The target is thioredoxin from Salibacterium salarium, a member of a family of small proteins known for thiol–disulfide exchange. The binding site is a mostly helical surface, with some loop residues, that mixes hydrophobic side chains with polar and charged ones. The binder is a nanobody of 115 residues.

Target sequence: MNEIDSDGFKNQSQGSTAVVFFYTPLCGTCKLAQQMMEHVEKIYDGFLFYKANINQVPDVAKKEKIESVPCLKLYKNGQVMETIYAFHSIPSLLKKLHPSLKQFIKTNK

Starting nanobody sequence: QVQLVESGGGLVQAGGSLRLSCAASGFTVEDALIAWYRQAPGKEREWVAAIIPMYDITKYADSVKGRFTISRDNAKNTVYLQMNSLKPEDTAVYYCYVINSGAYWGQGTQVTVSA

Co-folded model of the target and the binder:
């Protein structure tokens, strides 16, 4: 996942489809959540997945009302489609993400 | 208690085949992502393949695509890696991996491919 700043967030969240993973470097639970998102990223084609250190983008964290980390937000056509704080399993994440993302599946034929 | 037990490794000549098994306990493979990784001597552990059984999604590293097939048997709670057209560069310890409430590794199984 590519790191983004405040300008990158504005550009990607206003576009067609983006997934943003909000974290901090000192967040212990963020490490496992990031490992999950690295596997999820491999499922889908394109540059859809980003990460944002909320210490580096406090204006975004406030505007998006990030209550805790890790946090995942799915954006589609400028709208928040999903906000996820619970990273229990990849299938449970995909239950929320896959309906909006399935058209981006890479073909391995 | 999540446990992963790999088996099926061994010595095989180049061009040969092996089937690795990963027997899982403490979780249901249908409800997870399961992956195979490998580590050659003096190298970092590298991703090989993954399966998400709930969505029938399989993914492969470019180096093994077309030669390796990941599959599962839900009744046995087991994931397989069928390795065909083996090359000396496939020589490694192969590890089964799951990520759910934590990241868990098996003990690994040695695969050695002779020229």
């Amino acid at each position: 996942m590519n790191e983004i700043d405040s300008d990158g967030f504005k550009n990607q969240s206003q576009g067609s489809t983006a997934v943003v993973f909000f974290y901090t470097p000192l967040c212990g639970t963020c490490k496992l959540a990031q490992q999950m998102m690295e596997h999820v990223e491999k499922i889908y084609d394109g540059f859809l997945f980003y990460k944002a250190n909320i210490n580096q983008v406090p204006d975004v964290a406030k505007k998006e009302k990030i209550e805790s980390v890790p946090c995942l937000k799915l954006y589609k056509n400028g709208q928040v489609m999903e906000t996820i704080y619970a990273f229990h399993s990849i299938p449970s994440l995909l239950k929320k993400l896959h309906p909006s993302l399935k058209q981006f599946i890479k073909t391995n034929k | 208690q999540v446990q992963l037990v790999e088996s099926g490794g061994g010595l095989v000549q180049a061009g040969g085949s092996l089937r690795l098994s990963c027997a899982a306990s403490g979780f249901t493979v249908e409800d997870a992502l399961i992956a195979w990784y490998r580590q050659a001597p003096g190298k970092e552990r590298e991703w090989v393949a993954a399966i998400i059984p709930m969505y029938d999604i399989t993914k492969y590293a470019d180096s093994v695509k077309g030669r390796f097939t990941i599959s599962r048997d839900n009744a046995k709670n087991t994931v397989y890696l069928q390795m065909n057209s083996l090359k000396p560069e496939d020589t490694a310890v192969y590890y089964c991996y799951v990520i759910n409430s934590g990241a868990y590794w098996g003990q690994g199984t040695q695969v050695t491919v002779s020229a």

Residues are numbered sequentially along each chain, without an antibody numbering scheme. All structures and binding effects described here are computed, and only experiment could confirm them.

In the starting complex, Leu33 of the nanobody's CDR1 rests against target His39 and Ile90. Framework Tyr37 hydrogen-bonds to that same histidine, and Tyr97 of CDR3 lies against it. Also in CDR3, Ile99 meets target Leu32, Gln35 and Met36. CDR2 covers target Ile43, Pro91 and Leu94 and makes hydrogen bonds nearby. Each variant below is made from, and compared with, the best design so far, called the template.

## Position 100

Leucine in place of Asn100, in CDR3, leaves the calculated standing essentially unchanged. The asparagine only grazes target Leu32, Met36 and His88, and the leucine is similarly distant from Leu32 and Met36. Elsewhere, nanobody Tyr60 comes against target Asn108. A hydrophobic side chain probably gains little when it stays too far from its neighbors to be buried. The starting design remains the template.

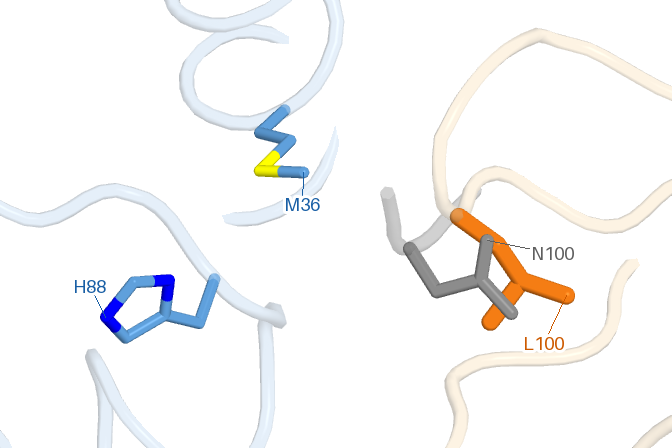
Leucine in place of Asn100 near target Met36 and His88, with the old side chain in gray, the new one in orange and target residues in blue. Only one of the repeated predictions is pictured each time, with dashes for its possible hydrogen bonds; some don't hold up in repeat predictions, and the text doesn't count them.

## Position 55

Phenylalanine in place of Tyr55, in CDR2, is favored by the calculation. The tyrosine lies on target Pro91 and Leu94 and hydrogen-bonds to the backbone of Pro91 and Lys95. Phenylalanine gives up that bonding but extends its packing to target Lys95 and His98, while nanobody Met54 also settles against Lys95. Farther away, nanobody Lys59 loses its hydrogen bond to the backbone of target Lys106, and nanobody Lys65 leaves target Asn108.

Without the hydroxyl, the ring may be free to sit more fully against the helix, where even a lysine offers a nonpolar stretch of methylene groups. This variant becomes the template.

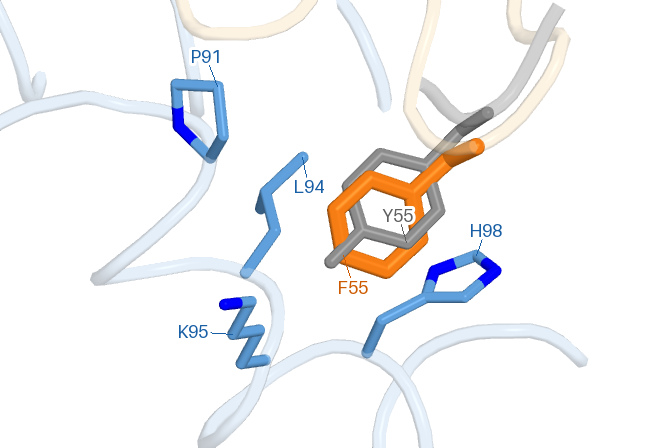
Phenylalanine in place of Tyr55, with target Pro91, Leu94, Lys95 and His98.

## Position 99

The calculation strongly disfavors methionine in place of Ile99 in CDR3. Like isoleucine, methionine contacts target Leu32, Gln35 and Met36, and it reaches Ile90 as well, so the contacts do not explain the result. One possibility is that the compact, β-branched isoleucine fits this patch with less loss of freedom than a long, flexible chain. Ile99 is kept.

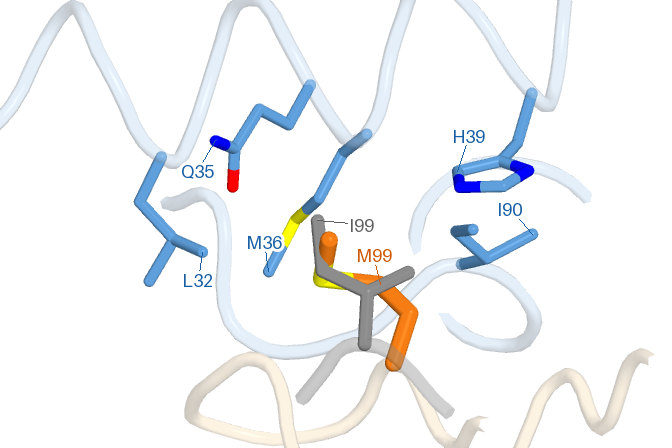
Methionine in place of Ile99, with target Leu32, Gln35, Met36, His39 and Ile90.

## Positions 57, 97 and 100

A variant with valine in place of Ile57, aspartate in place of Tyr97 and glycine in place of Asn100 is heavily disfavored, and no reliable binding pose is found. In the template, Ile57 of CDR2 lies against target Ile43 and Ile105, Tyr97 covers target His39, and Asn100 is peripheral. The replacements shorten a hydrophobic contact, exchange a ring for a negative charge and may loosen CDR3. Any of these could contribute, and none is carried forward.

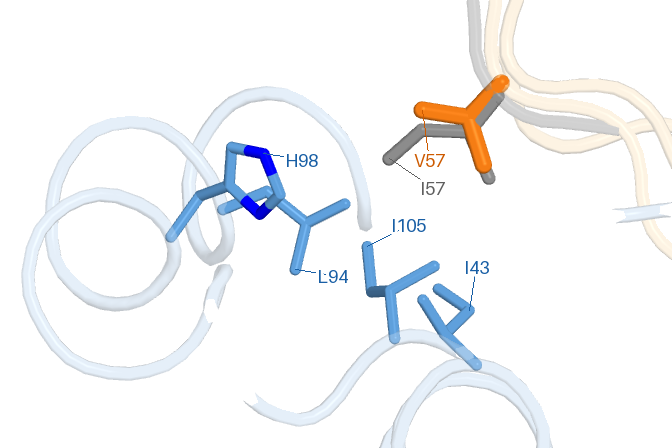
Valine in place of Ile57, laid onto the template's pose, with target Ile43, Leu94, His98 and Ile105.

## Positions 32, 57 and 100

Glutamine in place of both Ala32 and Ile57, with threonine in place of Asn100, is disfavored by a wide margin. The calculation cannot place this nanobody with confidence. Ala32, in CDR1, barely reaches target Pro91 in the template, and Asn100 is also marginal. Putting a polar amide where Ile57 meets target Ile43 and Ile105 is therefore a plausible cause, although this variant does not isolate it. The template stands.

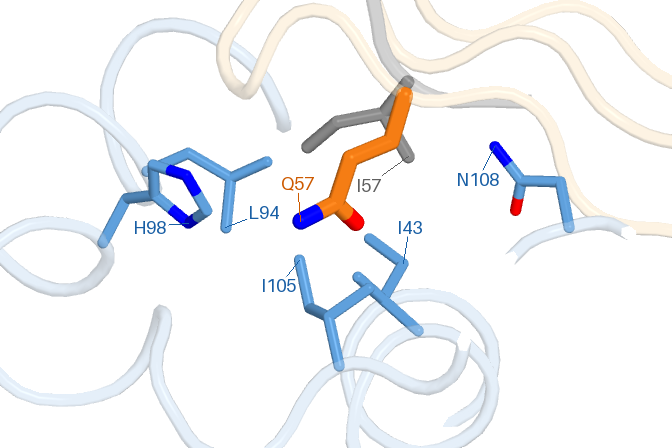
Glutamine in place of Ile57, laid onto the template's pose, with target Ile43, Leu94, His98, Ile105 and Asn108.

## Position 32

With methionine in place of the nanobody's Ala32, the calculation shows no clear preference. The longer side chain trades a faint contact with target Pro91 for packing against target Ser89, and nanobody Lys59 regains its hydrogen bond to the backbone of target Lys106. There is evidently room for methionine, but a small polar serine probably offers it little hydrophobic surface. Alanine stays.

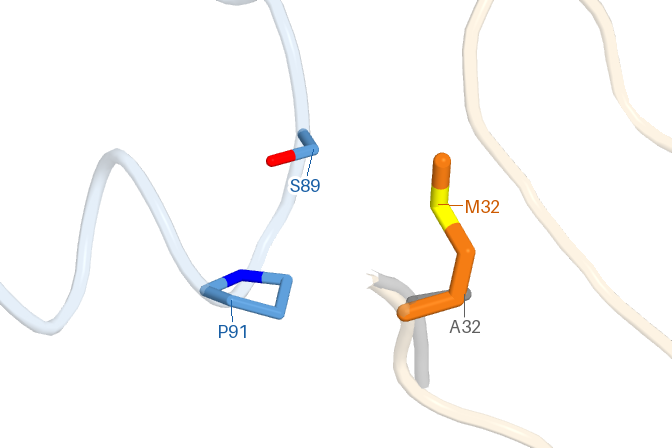
Methionine in place of Ala32, with target Ser89 and Pro91.

## Positions 54, 59 and 100

The calculation favors a variant combining glutamine in place of Met54, valine in place of Lys59 and serine in place of Asn100. In CDR2, Met54 rests on target Pro91 and Lys95, whereas glutamine only brushes them. Lys59 lies against target Ile43, whereas valine makes light contact with Lys42, Ile43 and Asn108. Serine, like the asparagine before it, stays at the fringe of target Leu32, Met36 and His88.

The contacts become lighter, so they do not account for the gain. Removing a positive charge near target Lys42 might help, as might a more polar residue at position 54, but no single replacement can be credited. All three enter the template.

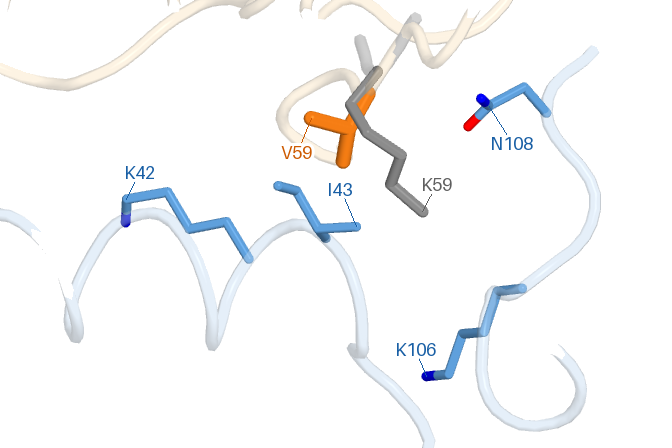
Valine in place of Lys59, with target Lys42, Ile43, Lys106 and Asn108.

## Position 99

Threonine in place of Ile99 is sharply disfavored by the calculation. In the current template, the isoleucine spans target Leu32, Gln35, Met36 and Ile90; threonine holds on to Ile90 alone. It retains the β-branch but is shorter and more polar, which likely leaves this largely hydrophobic patch poorly covered. Branching alone is not enough, and Ile99 remains.

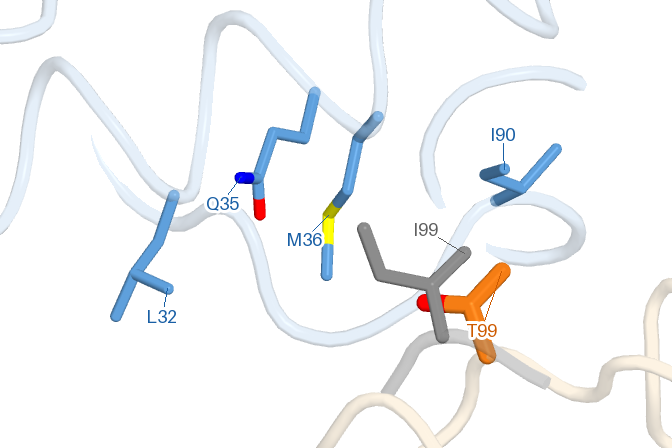
Threonine in place of Ile99, with target Leu32, Gln35, Met36 and Ile90.

## Position 55

Valine in place of Phe55 is strongly disfavored and yields no dependable model of the complex. The template's ring stretches across target Pro91, Leu94, Lys95 and His98. Valine is also hydrophobic, but is presumably too small to bridge these successive turns of helix. Phenylalanine is retained.

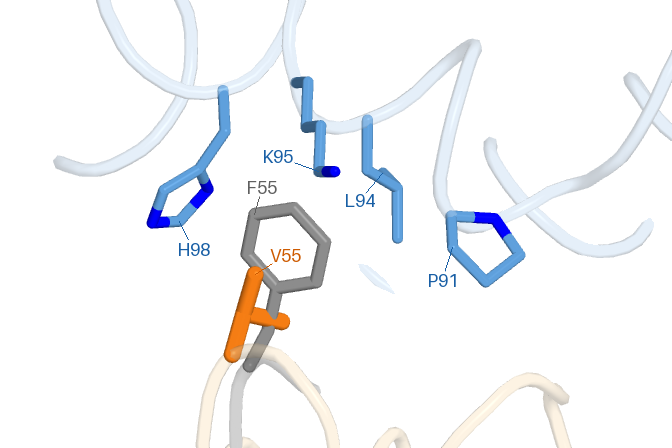
Valine in place of Phe55, with target Pro91, Leu94, Lys95 and His98.

## Position 52

Valine in place of Ile52, in CDR2, is favored by the calculation. The template's isoleucine contacts target Ile43, whereas valine contacts target Leu94 instead. The side chain loses one carbon while remaining hydrophobic and β-branched. Since it merely exchanges one nonpolar partner for another, the benefit may lie in a slightly easier seating of CDR2 against the target. This variant is the new template.

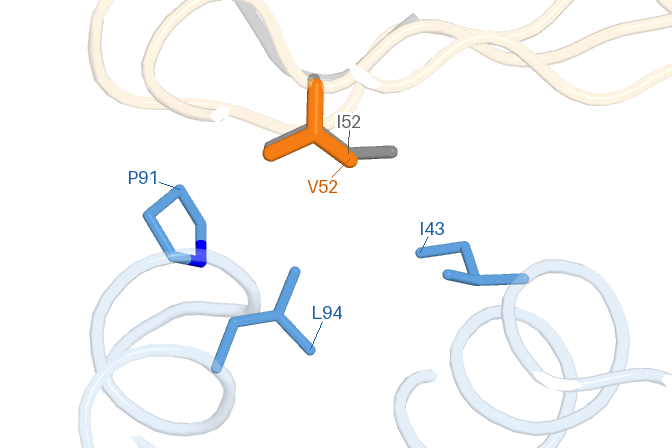
Valine in place of Ile52, with target Ile43, Pro91 and Leu94.

## Position 101

Threonine in place of Ser101, in CDR3, makes no appreciable difference to the calculation. Both residues only skim target Leu32 and His88. The added methyl group apparently finds nothing to fill at this edge of the interface, and the template keeps its serine.

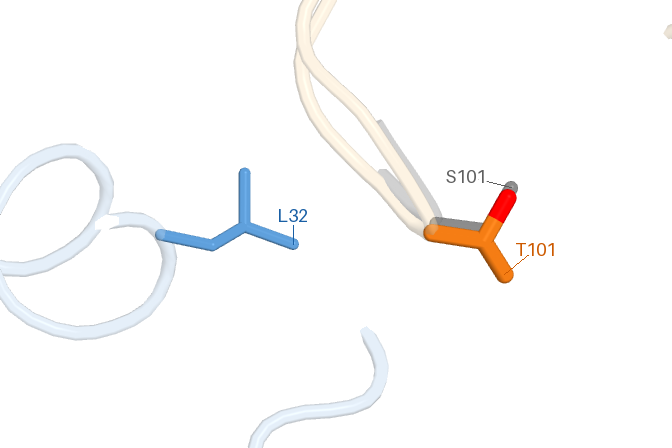
Threonine in place of Ser101, with target Leu32.

## Position 57

Proline in place of Ile57 is severely disfavored, with no trustworthy pose emerging. Proline probably cannot reproduce the isoleucine's reach toward target Ile43 and Ile105. It also restricts the backbone and lacks an amide hydrogen, so it may distort CDR2. This single replacement shows that the position is sensitive, without separating lost packing from altered loop shape. Ile57 stays.

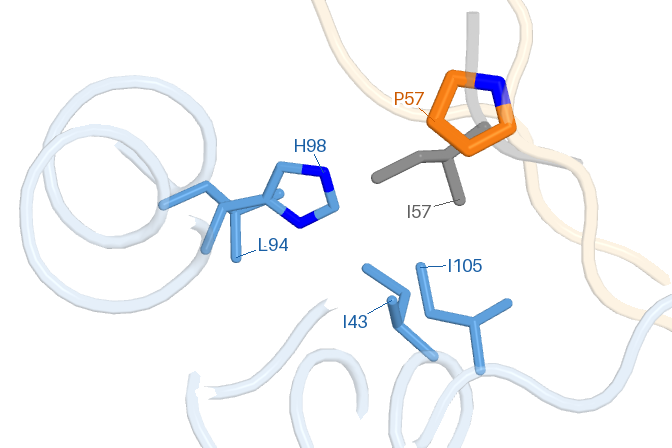
Proline in place of Ile57, laid onto the template's pose, with target Ile43, Leu94, His98 and Ile105.

## Positions 31, 59 and 97

The calculation heavily disfavors tyrosine in place of Asp31 together with glutamine in place of Val59 and serine in place of Tyr97. It arrives at no convincing complex. In the template, Asp31 of CDR1 barely meets target Ser89 and Pro91, Val59 now sits firmly against target Lys42 and Ile43, and Tyr97 lies on target His39. The variant adds bulk at the rim while replacing a nonpolar contact and an aromatic one with polar side chains. Their separate effects are unknown, and all are discarded.

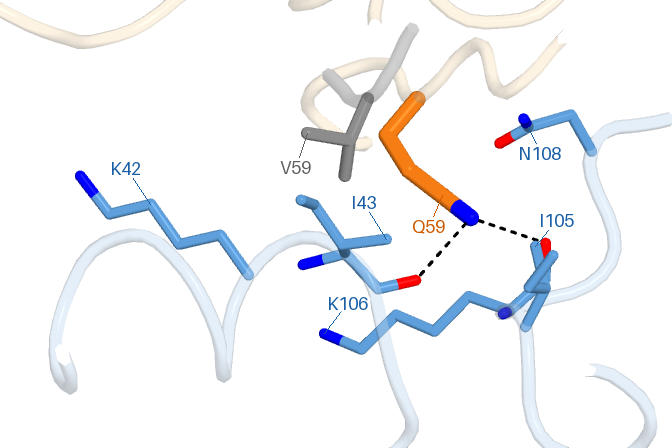
Glutamine in place of Val59, with target Lys42, Ile43, Ile105, Lys106 and Asn108.

## Positions 57, 97 and 102

Leucine in place of Ile57, tryptophan in place of Tyr97 and arginine in place of Gly102 are together strongly disfavored, leaving the binding pose uncertain. Leucine branches differently from the isoleucine that meets target Ile43 and Ile105. Tryptophan needs more room than the tyrosine beside target His39. Arginine adds bulk and charge where the CDR3 glycine just grazes target Leu32. A poor steric fit is plausible at any of these positions, and the template is unchanged.

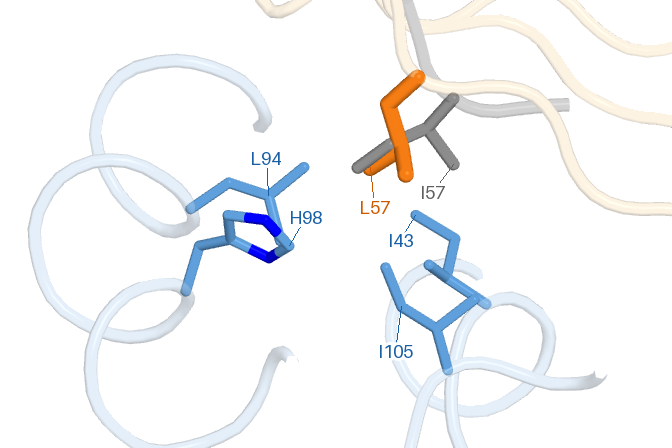
Leucine in place of Ile57, laid onto the template's pose, with target Ile43, Leu94, His98 and Ile105.

## Position 55

Arginine in place of Phe55 is disfavored by a large margin, and the nanobody has no well-defined predicted pose. Arginine is long enough to reach the surface formed by target Pro91, Leu94, Lys95 and His98, but it is flexible and would bring a positive charge close to Lys95. Length seems to be no substitute for a flat, nonpolar ring. Phe55 is kept.

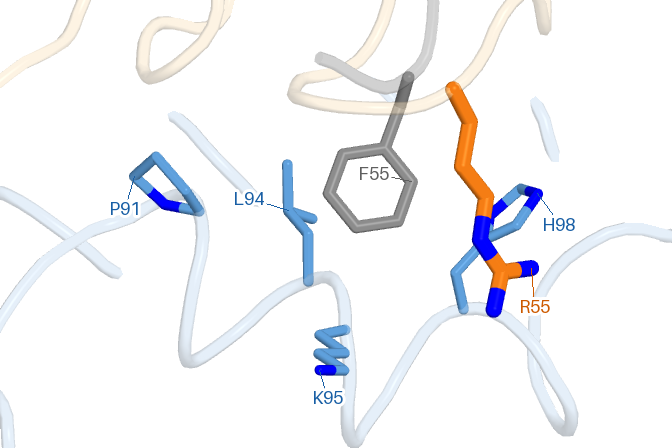
Arginine in place of Phe55, with target Pro91, Leu94, Lys95 and His98.

## Position 99

The calculation strongly disfavors tryptophan in place of Ile99. The indole keeps the contacts with target Leu32, Gln35, Met36 and Ile90 and extends to His39. That histidine loses its hydrogen bond to nanobody Tyr37 and gains one to Tyr97, while nanobody Ile57 comes against target His98.

These shifts suggest that the large ring disturbs the arrangement around His39. Taken with methionine and threonine, the result points to a space that suits the particular size and shape of isoleucine, which stays in the template.

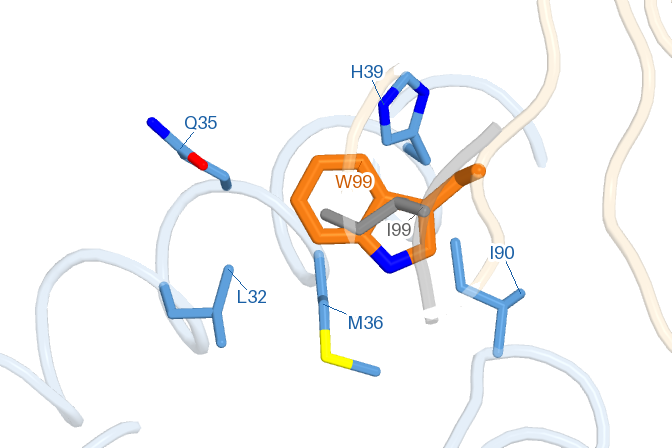
Tryptophan in place of Ile99, with target Leu32, Gln35, Met36, His39 and Ile90.

## Positions 52, 55 and 59

Isoleucine in place of Val52, tyrosine in place of Phe55 and lysine in place of Val59, all returns to the starting residues, are heavily disfavored as a set. Residue 52 moves from target Leu94 to Ile43. Tyr55 recovers its hydrogen bonding to the backbone of target Pro91 and Lys95 but no longer packs against Lys95 or His98. Lys59 gives up target Lys42, keeps Ile43, forms a salt bridge with Asp45 and hydrogen-bonds to the backbone of Lys106.

Elsewhere, the backbones of nanobody Thr58 and Gly66 bond to target Asn108 and the backbone of Lys109, respectively, while nanobody Ile57 loses target Ile105. The added polar interactions are probably exposed to competing water and fail to repay the lost packing. This agrees with the earlier single replacements at 52 and 55, though it does not isolate 59. The template is retained.

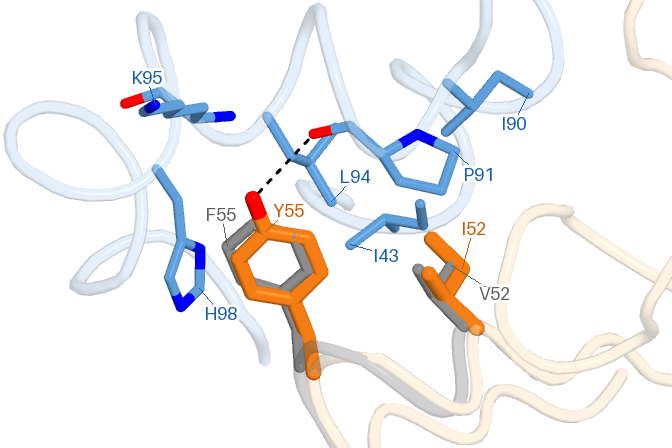
Tyrosine in place of Phe55 and isoleucine in place of Val52, with target Ile43, Ile90, Pro91, Leu94, Lys95 and His98.

## Position 55

Isoleucine in place of Phe55 is strongly disfavored by the calculation. Of the ring's partners, target Pro91, Leu94, Lys95 and His98, only Leu94 remains in contact. Nanobody Val52 and Gln54 close in on Pro91, and Gln54 hydrogen-bonds to Lys95, but Ile57 loses target Ile105. These adjustments apparently cannot make up for the breadth of the aromatic ring, so phenylalanine stays.

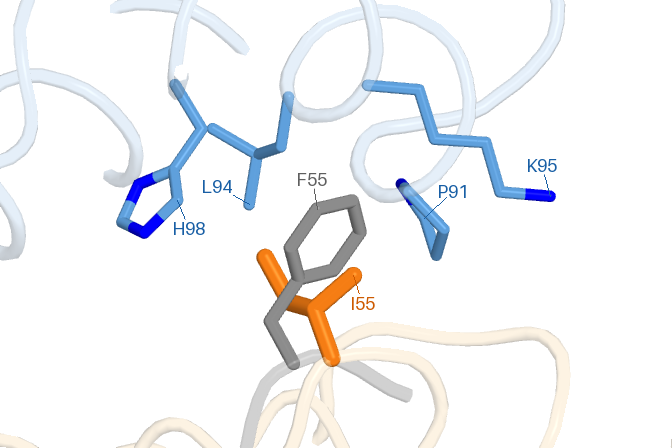
Isoleucine in place of Phe55, with target Pro91, Leu94, Lys95 and His98.

## The resulting design

The best design overall carries valine in place of Ile52, glutamine in place of Met54, phenylalanine in place of Tyr55, valine in place of Lys59 and serine in place of Asn100. The calculation strongly favors it over the starting nanobody and predicts its interface with confidence.

Final nanobody sequence: QVQLVESGGGLVQAGGSLRLSCAASGFTVEDALIAWYRQAPGKEREWVAAIVPQFDITVYADSVKGRFTISRDNAKNTVYLQMNSLKPEDTAVYYCYVISSGAYWGQGTQVTVSA

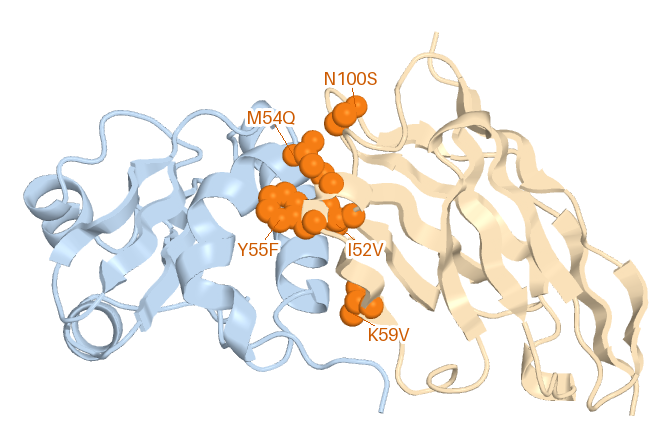
The whole final complex, with the target in pale blue, the nanobody in pale orange and the side chains that differ from the start as orange spheres.

## What the target asks of a binder

The predictions favor closely fitted, mostly nonpolar side chains, with the clearest preferences at nanobody positions 55 and 99. Position 55 calls for phenylalanine lying across target Pro91, Leu94, Lys95 and His98; tyrosine is less favored, and valine, isoleucine and arginine far less. Position 99 calls for isoleucine against target Leu32, Gln35, Met36 and Ile90, in preference to a more flexible, more polar or bulkier residue.

In the rest of CDR2, the predictions favor valine at 52 against target Leu94 and support keeping isoleucine at 57 against target Ile43 and Ile105, although only proline is tested there alone. Val59 joins framework Trp47 at target Lys42, but its benefit is known only in combination with Gln54 and Ser100. Target His39 is enclosed by nanobody Leu33, Tyr37 and Tyr97. This cluster is worth preserving, since every variant altering Tyr97 is strongly disfavored, albeit always alongside other replacements.

At peripheral nanobody positions 32, 100 and 101, the single replacements tried bring no clear predicted gain. The predictions argue against proline at 57, against charge or a small side chain at 55, against extra bulk at 99, and against giving up well-fitted hydrophobic packing for additional hydrogen bonds or a salt bridge.